Researcher: Which surface of the target does this binder cover? The target is the divalent-cation tolerance protein CutA from an unclassified member of candidate division Zixibacteria, and the binder is a nanobody.
Target sequence: MSAFRVVFVTVPKDKAEELSHEIIDTRLAACVNITGGVHSIYRWKGKIVKDEEALLIIKTATKKVESLIKFVKEKHSYDVPEVISLNIAEGNPDYLDWIDEETK
Starting nanobody, the first template: EVQLVESGGGLVQAGESLRLSCAASGSLSDAYVMGWYRQPPGKQREGVAAITSSGYTTYAESVKGRFAISKANAKNTVYLQMNSLRPEDTAVYYCKVYDVDEAYWGQGTQVTVSS

Modelled complex:
Amino acid sequence: MSAFRVVFVTVPKDKAEELSHEIIDTRLAACVNITGGVHSIYRWKGKIVKDEEALLIIKTATKKVESLIKFVKEKHSYDVPEVISLNIAEGNPDYLDWIDEETK
Amino acid sequence: EVQLVESGGGLVQAGESLRLSCAASGSLSDAYVMGWYRQPPGKQREGVAAITSSGYTTYAESVKGRFAISKANAKNTVYLQMNSLRPEDTAVYYCKVYDVDEAYWGQGTQVTVSS
Repeated sequence: MSAFRVVFVTVPKDKAEELSHEIIDTRLAACVNITGGVHSIYRWKGKIVKDEEALLIIKTATKKVESLIKFVKEKHSYDVPEVISLNIAEGNPDYLDWIDEETK
Repeated sequence: EVQLVESGGGLVQAGESLRLSCAASGSLSDAYVMGWYRQPPGKQREGVAAITSSGYTTYAESVKGRFAISKANAKNTVYLQMNSLRPEDTAVYYCKVYDVDEAYWGQGTQVTVSS
């Protein structure tokens, strides 16, 4: 099990900054990158849906992922919020140490 | 364990102001978000305003420009200044804090705005 994760969250553009601030200020993550211009195409209730969104790229400790998912679900307006995590296999050890420190 | 006590609710006329207080007992870390939710009659609970430990504030669109959230650094207390109240603001207002991976809720305080 990797000690570190990247978590992807998609949100409405007007909610991205406030959610990111709350995530950082509660130490649920060390860093959130916010990128706009996300064009989403997916099937929902039998129909193809297209949306414009923002993507949060979140770097955190594995120990925080469960709490982070719960936090996002409570804050997100979507019925099924997109929150998924990926293992960080390796990285700059100074950066990884910083993630660990900021999520204490 | 954190316990929250809300105060300052009541009955007011439209256009008037109220200030809600929420005091947290116990120790908060240096990494929390604290704020207010409300539940209007017959509706689901909704977020109103929040302030983080670093002072970042957020507001529901329906209250921007009328409500202001603030905190008293030394007292673990947040305030919600509610100006230009409308009958639609009638609700039970709940304080919530998220601290150390846990959420804690107050018992709620009633705000009723008559026309």

Modeller: Mostly the sides of two helices, plus a short loop. One helix offers E17, E18, H21, E22, D25 and T26; the other offers K64, S67, F71, E74 and K75; R27 and L28 sit in the loop. It is a charged surface with a small greasy patch around L28 and F71. Treat everything said here, structures and outcomes alike, as likely but unverified predictions from a structural model, not as measurements. Residues are numbered sequentially along each chain.

Researcher: How does the starting nanobody sit on that surface?

Modeller: All three CDRs take part. In CDR1, D30 forms a salt bridge with the target's R27, A31 packs against T26 and R27, and V33 against E22, T26 and F71. In CDR2, T52, S53 and S54 hydrogen-bond to D25, with Y56 and T58 lying along E18. In CDR3, K96 pairs with E74, D101 pairs with K64, and Y98 fills the greasy patch.

Researcher: Take the mutant A31G/D99S/A103T. Tell me whether it affects how the binder binds the target.

Modeller: A31 packs on the target's T26 and R27, while D99 and A103, both in CDR3, have no steady target contact. It seems to: binding is predicted to weaken greatly, so the template stays. The model cannot place this mutant with confidence, so there are no new contacts to read. The contacts don't explain the size of the drop, and three mutations together leave the cause open.

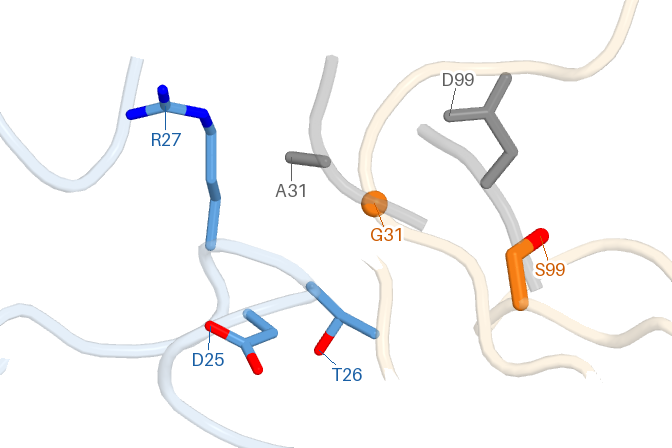
A31G and D99S near the target's D25, T26 and R27, with the old side chains in gray, the new ones in orange and the target in blue. In every panel, a dashed line is a polar contact in that particular model; the text follows the consensus of the predictions, so the two can differ.

Researcher: If the binder carried T52I/K96R, would its binding to the target get stronger?

Modeller: In the template, T52 packs on E22 and D25 and hydrogen-bonds to D25, and K96 pairs with E74. No, it is expected to weaken instead, and by a lot; the template is unchanged. Again the pose is unreliable. Arginine keeps the positive charge at 96, whereas isoleucine cannot hydrogen-bond to D25 through its side chain, so T52I is the likelier suspect, though the pair isn't separated.

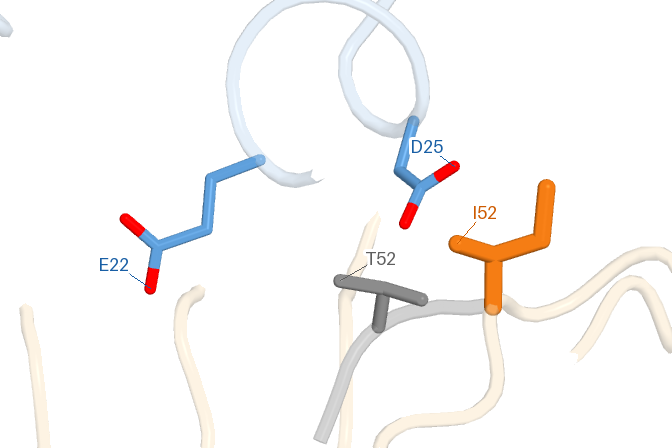
T52I beside the target's E22 and D25.

Researcher: True or false: the L28I/Y98F mutant binds the target less tightly than the template does.

Modeller: The binder's own L28, in CDR1, has no steady target contact, while Y98 packs on the target's T26, L28 and F71. False; it is predicted to bind more tightly, and it becomes the new template. F98 keeps the same three neighbours, and D101 now also packs on K64. A plausible reason is that phenylalanine, lacking tyrosine's polar hydroxyl, suits a greasy patch better, but L28I came along and may contribute.

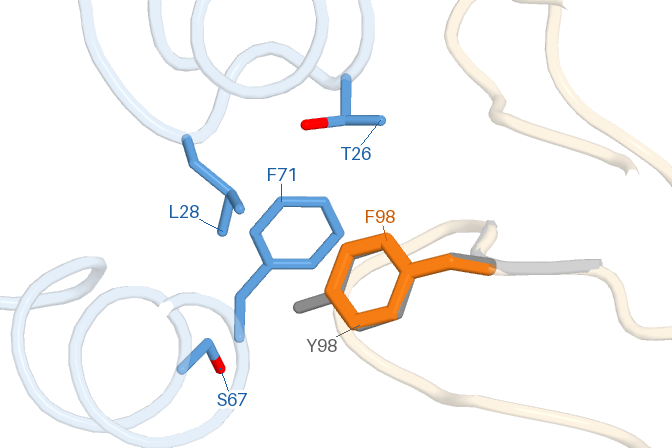
Y98F with the target's T26, L28, S67 and F71.

Researcher: On that template, tell me whether A31G alone affects how the binder binds the target.

Modeller: A31 still packs on T26 and R27. It doesn't appear to; predicted binding is about the same, and the template stays. G31 only grazes D25 and T26. Elsewhere, the backbone of Y32 gains a hydrogen bond to the backbone of D25, while T58 loses one to E22. These small gains and losses may simply cancel.

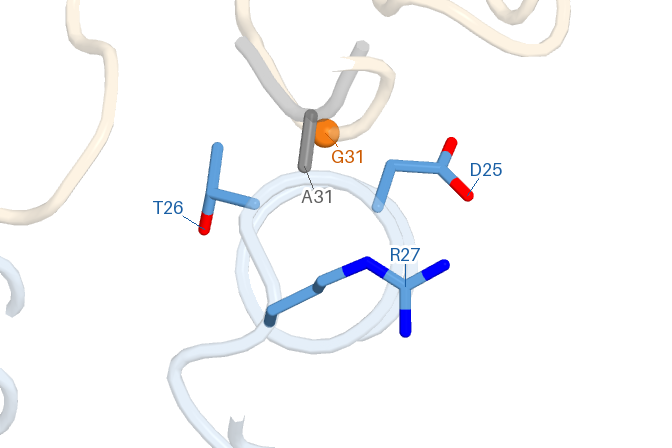
A31G near the target's D25, T26 and R27.

Researcher: If the binder carried A50V/T52P, would its binding to the target get stronger?

Modeller: A50 merely grazes E22; T52 packs on E22 and D25 and hydrogen-bonds to D25. No, the prediction is a large weakening, and the template is kept. No trustworthy pose comes out. Proline's side chain has no hydroxyl to offer D25, which may be part of the loss, but A50V isn't ruled out.

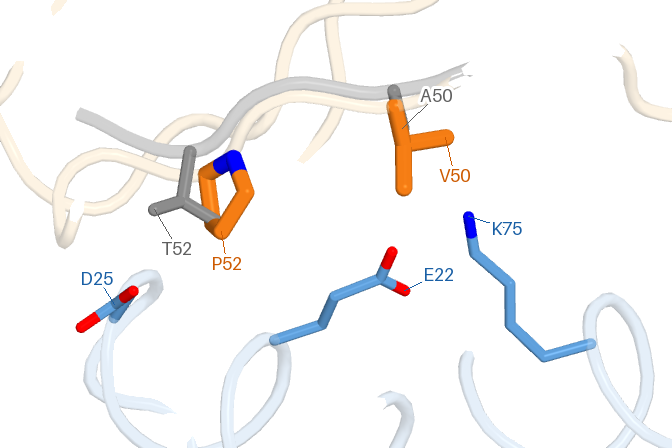
A50V and T52P laid onto the earlier design's pose, near the target's E22, D25 and K75.

Researcher: True or false: the A31K/T52K mutant binds the target less tightly than the template does.

Modeller: A31 packs on T26 and R27, and T52 holds E22 and D25. True, it is predicted to bind much less tightly, and the template stands. The mutant's placement is too uncertain to give contacts. K31 would bring a positive charge towards the positive R27, a likely clash of charges. K52 would face acidic residues, so charge alone doesn't argue against it.

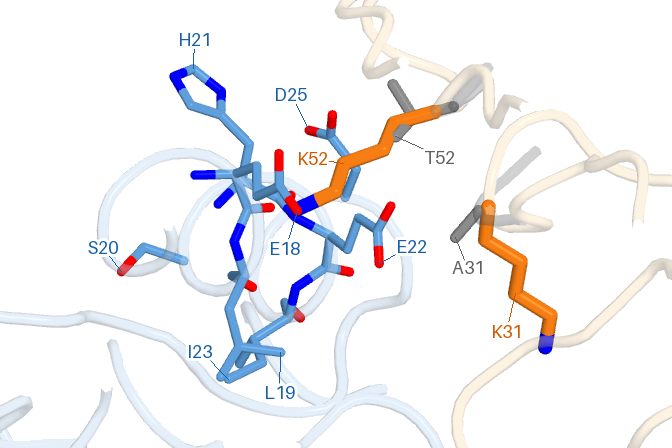
A31K and T52K laid onto the earlier design's pose, near the target's E18, L19, S20, H21, E22, I23 and D25.

Researcher: Tell me whether D30N/A31L/S53G affects how the binder binds the target.

Modeller: In this template D30 only brushes R27 and S53 only brushes D25, while A31 packs on T26 and R27. It seems to: binding is predicted to weaken severely, and the template doesn't change. The model loses its confident pose. D30N removes a negative charge near R27, and that may hurt, but no single mutation can be blamed.

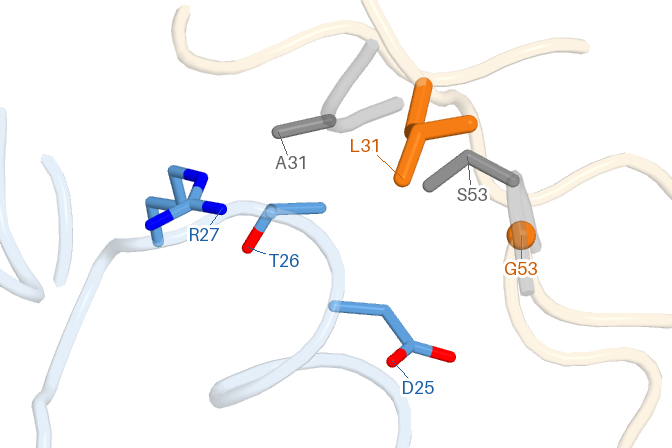
A31L and S53G near the target's D25, T26 and R27.

Researcher: If the binder carried Y56F/F98M, would its binding to the target get stronger?

Modeller: Y56 packs on E18 and H21, and F98 on T26, L28 and F71. No, a large weakening is predicted instead, so the template remains. There is no dependable pose to compare. Y56F drops a polar hydroxyl among polar neighbours and F98M drops an aromatic ring; either could matter.

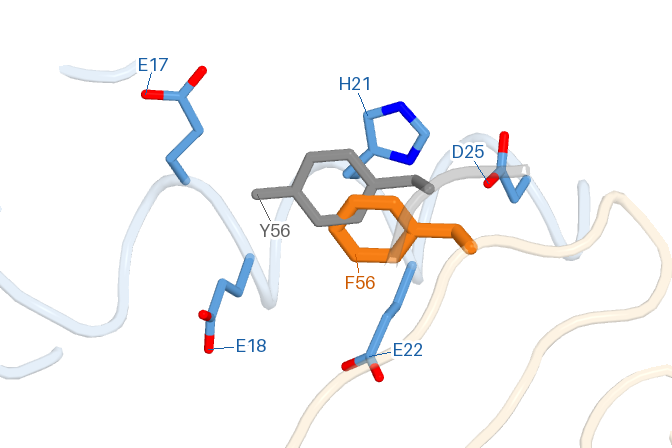
Y56F near the target's E17, E18, H21, E22 and D25.

Researcher: True or false: the S54V/Y56W/F98L mutant binds the target less tightly than the template does.

Modeller: S54 hydrogen-bonds to D25, Y56 packs on E18 and H21, and F98 sits on T26, L28 and F71. True, it is expected to bind far less tightly, and the template carries on. The pose is again unreliable. Valine cannot replace serine's hydrogen bond to D25, a likely cost, though the other two mutations cloud the picture.

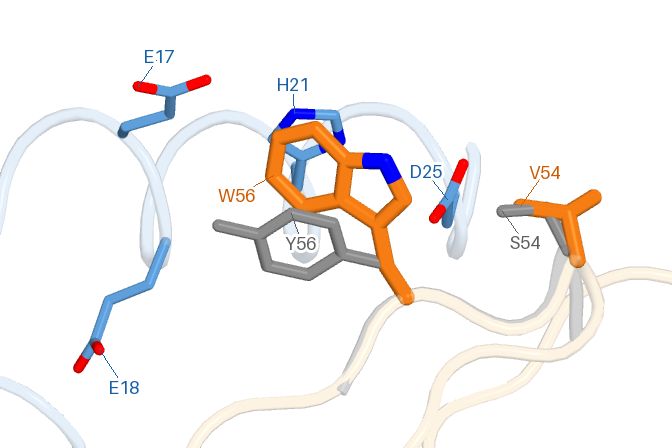
S54V and Y56W laid onto the earlier design's pose, near the target's E17, E18, H21 and D25.

Researcher: Tell me whether V33L affects how the binder binds the target.

Modeller: V33, in CDR1, packs on E22 and T26 in this template. It seems to: binding is predicted to improve, and V33L joins the template. L33 packs on E22 and F71. The larger greasy side chain probably makes better use of F71, and as the only mutation it can take the credit.

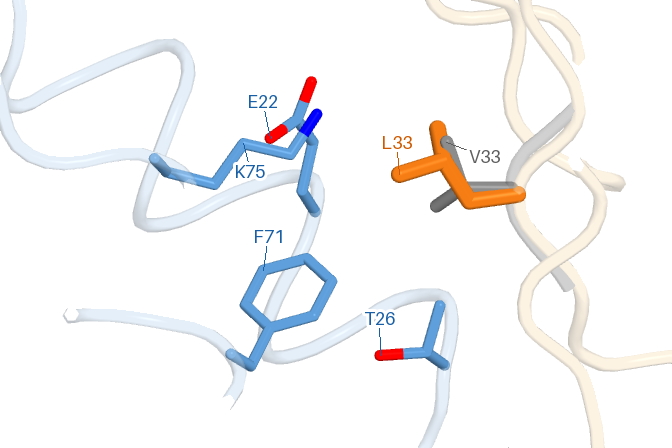
V33L near the target's E22, T26, F71 and K75.

Researcher: With L33 in place, if the binder carried A31G, would its binding to the target get stronger?

Modeller: A31 packs on T26 and R27 here too. No, predicted binding stays about the same, and the template keeps A31. G31 just grazes D25 and T26, but D30 now forms its salt bridge with R27, and the side chain of S53 hydrogen-bonds to the backbone of D25. Those polar gains may offset the lost packing.

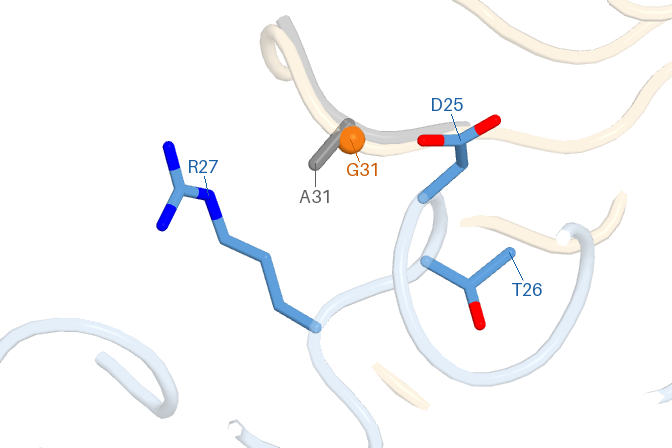
A31G, in the template with L33, near the target's D25, T26 and R27.

Researcher: True or false: the L33F/S54D/Y56S mutant binds the target less tightly than the template does.

Modeller: L33 packs on E22 and F71, S54 hydrogen-bonds to D25, and Y56 packs on E18 and H21. True, much less tightly by the prediction, and the template holds. No firm pose emerges. S54D would set a negative charge near the negative D25, probably an unwelcome pairing, but the three mutations aren't separated.

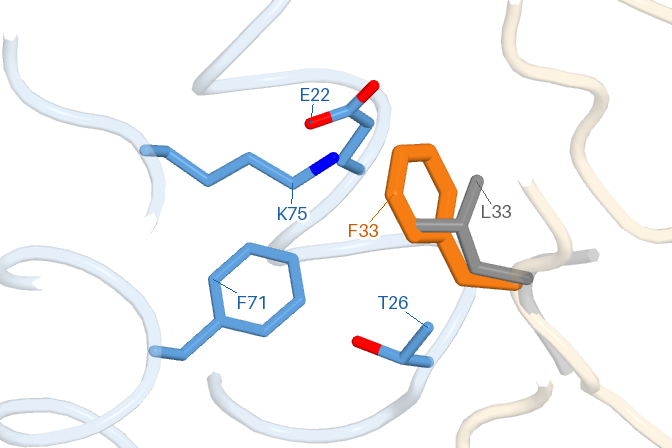
L33F laid onto the earlier design's pose, near the target's E22, T26, F71 and K75.

Researcher: Tell me whether D99S alone affects how the binder binds the target.

Modeller: D99 has no steady contact with the target. It seems to: binding is predicted to weaken greatly, and the template keeps D99. The model no longer finds a confident pose. Target contacts don't explain this; the aspartate may matter to CDR3 itself, but that is a guess.

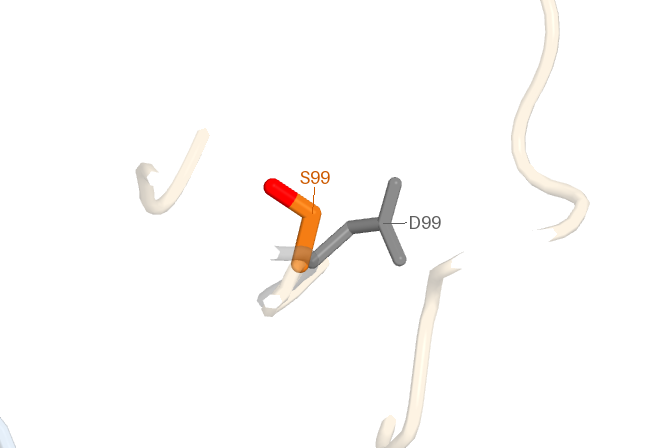
D99S laid onto the earlier design's pose, with no target residue close enough to be drawn.

Researcher: If the binder carried A103T, would its binding to the target get stronger?

Modeller: A103 is also in CDR3 without a steady target contact. No, binding is predicted to stay about the same, and the template is unchanged. T103 doesn't reach the target either, which fits. Since A31G and A103T each look neutral alone, D99S is the likely culprit in the A31G/D99S/A103T mutant, allowing for the different template.

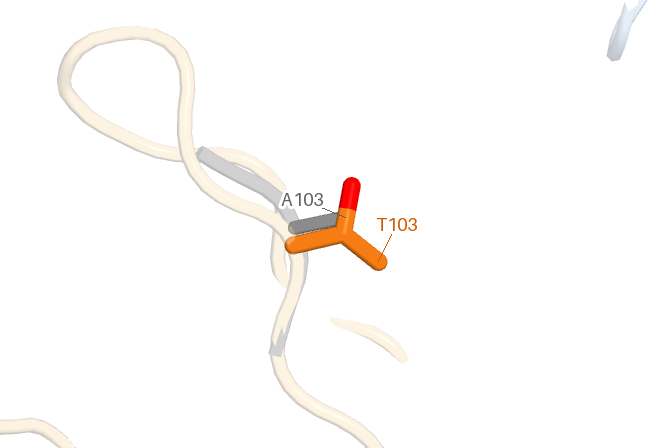
A103T, with no target residue close enough to be drawn.

Researcher: True or false: the A31G/T57I/A103T mutant binds the target less tightly than the template does.

Modeller: A31 packs on T26 and R27; T57, in CDR2, and A103 have no steady target contact. False; it is predicted to bind more tightly, and all three mutations enter the template. G31 grazes D25 and T26, D30 pairs with R27, and S53 hydrogen-bonds to the backbone of D25, just as with A31G alone. I57 and T103 stay clear of the target. The contacts therefore don't explain the gain: T57I or the combination may be responsible, and T57I isn't tested alone.

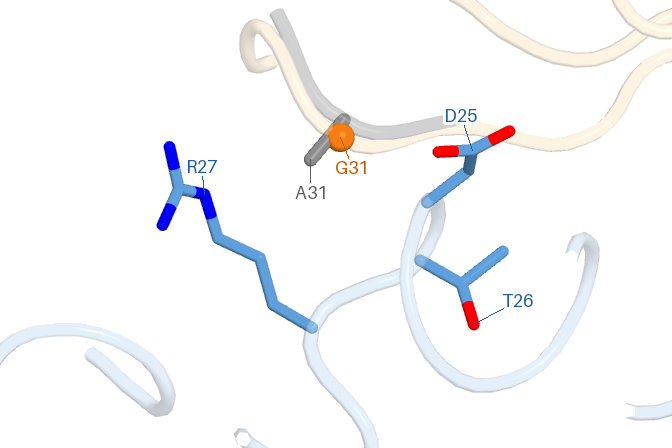
A31G near the target's D25, T26 and R27.

Researcher: Tell me whether Y32I/T58D/K96L affects how the binder binds the target.

Modeller: Y32 grazes D25 and T26, T58 packs on E18, and K96 pairs with E74. It seems to: a large weakening is predicted, and the template stays. The pose can't be trusted. T58D puts a negative charge by E18 and K96L removes the positive partner of E74, so both plausibly work against this acidic surface.

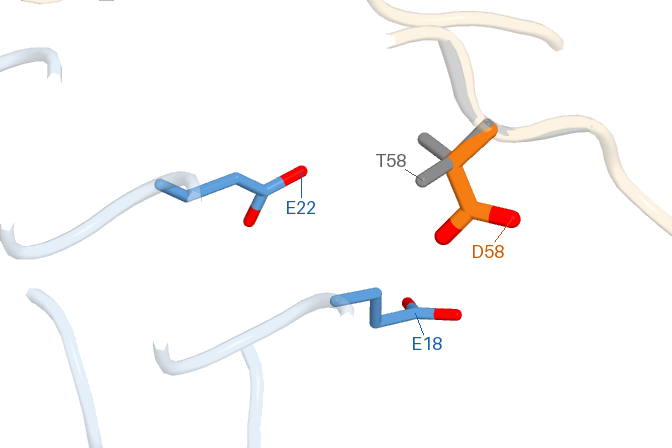
T58D laid onto the earlier design's pose, near the target's E18 and E22.

Researcher: If the binder carried G31A/L33I/T52S, would its binding to the target get stronger?

Modeller: G31 grazes D25 and T26, L33 packs on E22 and F71, and T52 packs on E22 and D25 and hydrogen-bonds to D25. No, it is predicted to weaken greatly, and the template stands. This time contacts can be read: A31 packs on T26 and R27, I33 on E22, T26 and F71, and S52 keeps D25 but no longer packs on E22. S53 also loses its hydrogen bond to the backbone of D25. Those losses may contribute, but they look small for so large a drop.

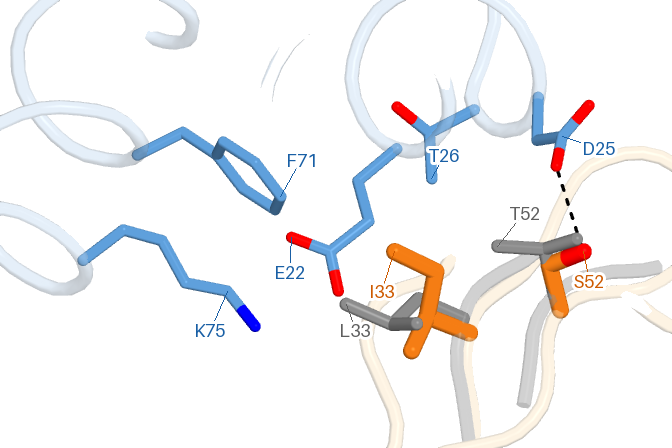
L33I and T52S near the target's E22, D25, T26, F71 and K75.

Researcher: So which design comes out best overall?

Modeller: The A31G/T57I/A103T mutant, which also carries L28I, V33L and Y98F. It is predicted to bind far better than the starting nanobody, with moderate confidence in its interface.
Best design: EVQLVESGGGLVQAGESLRLSCAASGSISDGYLMGWYRQPPGKQREGVAAITSSGYITYAESVKGRFAISKANAKNTVYLQMNSLRPEDTAVYYCKVFDVDETYWGQGTQVTVSS

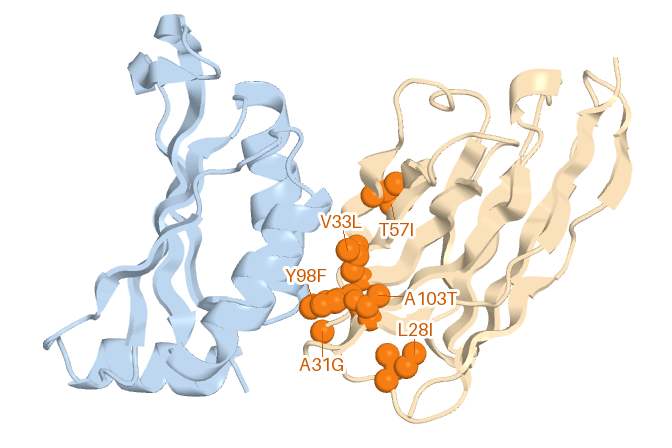
The whole final complex, with the target in pale blue, the binder in pale orange and the side chains that differ from the start as orange spheres.

Researcher: What does this target want from a binder, then?

Modeller: The predictions favor greasy side chains where CDR1 and CDR3 meet F71. Leucine at 33 beats valine in a clean comparison; phenylalanine and isoleucine there appear only in losing combinations. At 98, phenylalanine arrives with a gain shared with L28I, while methionine and leucine appear only in losing company.

Researcher: And around the charges?

Modeller: Opposite charges suit the rim: D30 for R27, K96 for E74, and D101 for K64, though D101 is never varied. Facing D25, small hydroxyl side chains at 52, 53 and 54 look best kept. Isoleucine, proline, lysine and serine at 52 all go with large losses, but never alone. Y56 and T58 cover E18, and every replacement tried there also sits in a losing combination. It seems wise to avoid extra negative charge near D25 and E18.

Researcher: What about residues away from the contacts?

Modeller: They still count. D99 should stay, since D99S alone is predicted to be very costly. Position 31 tolerates alanine or glycine about equally, while lysine and leucine there appear only in mutants that lose badly. A103T looks neutral, and T57I is promising but unproven on its own.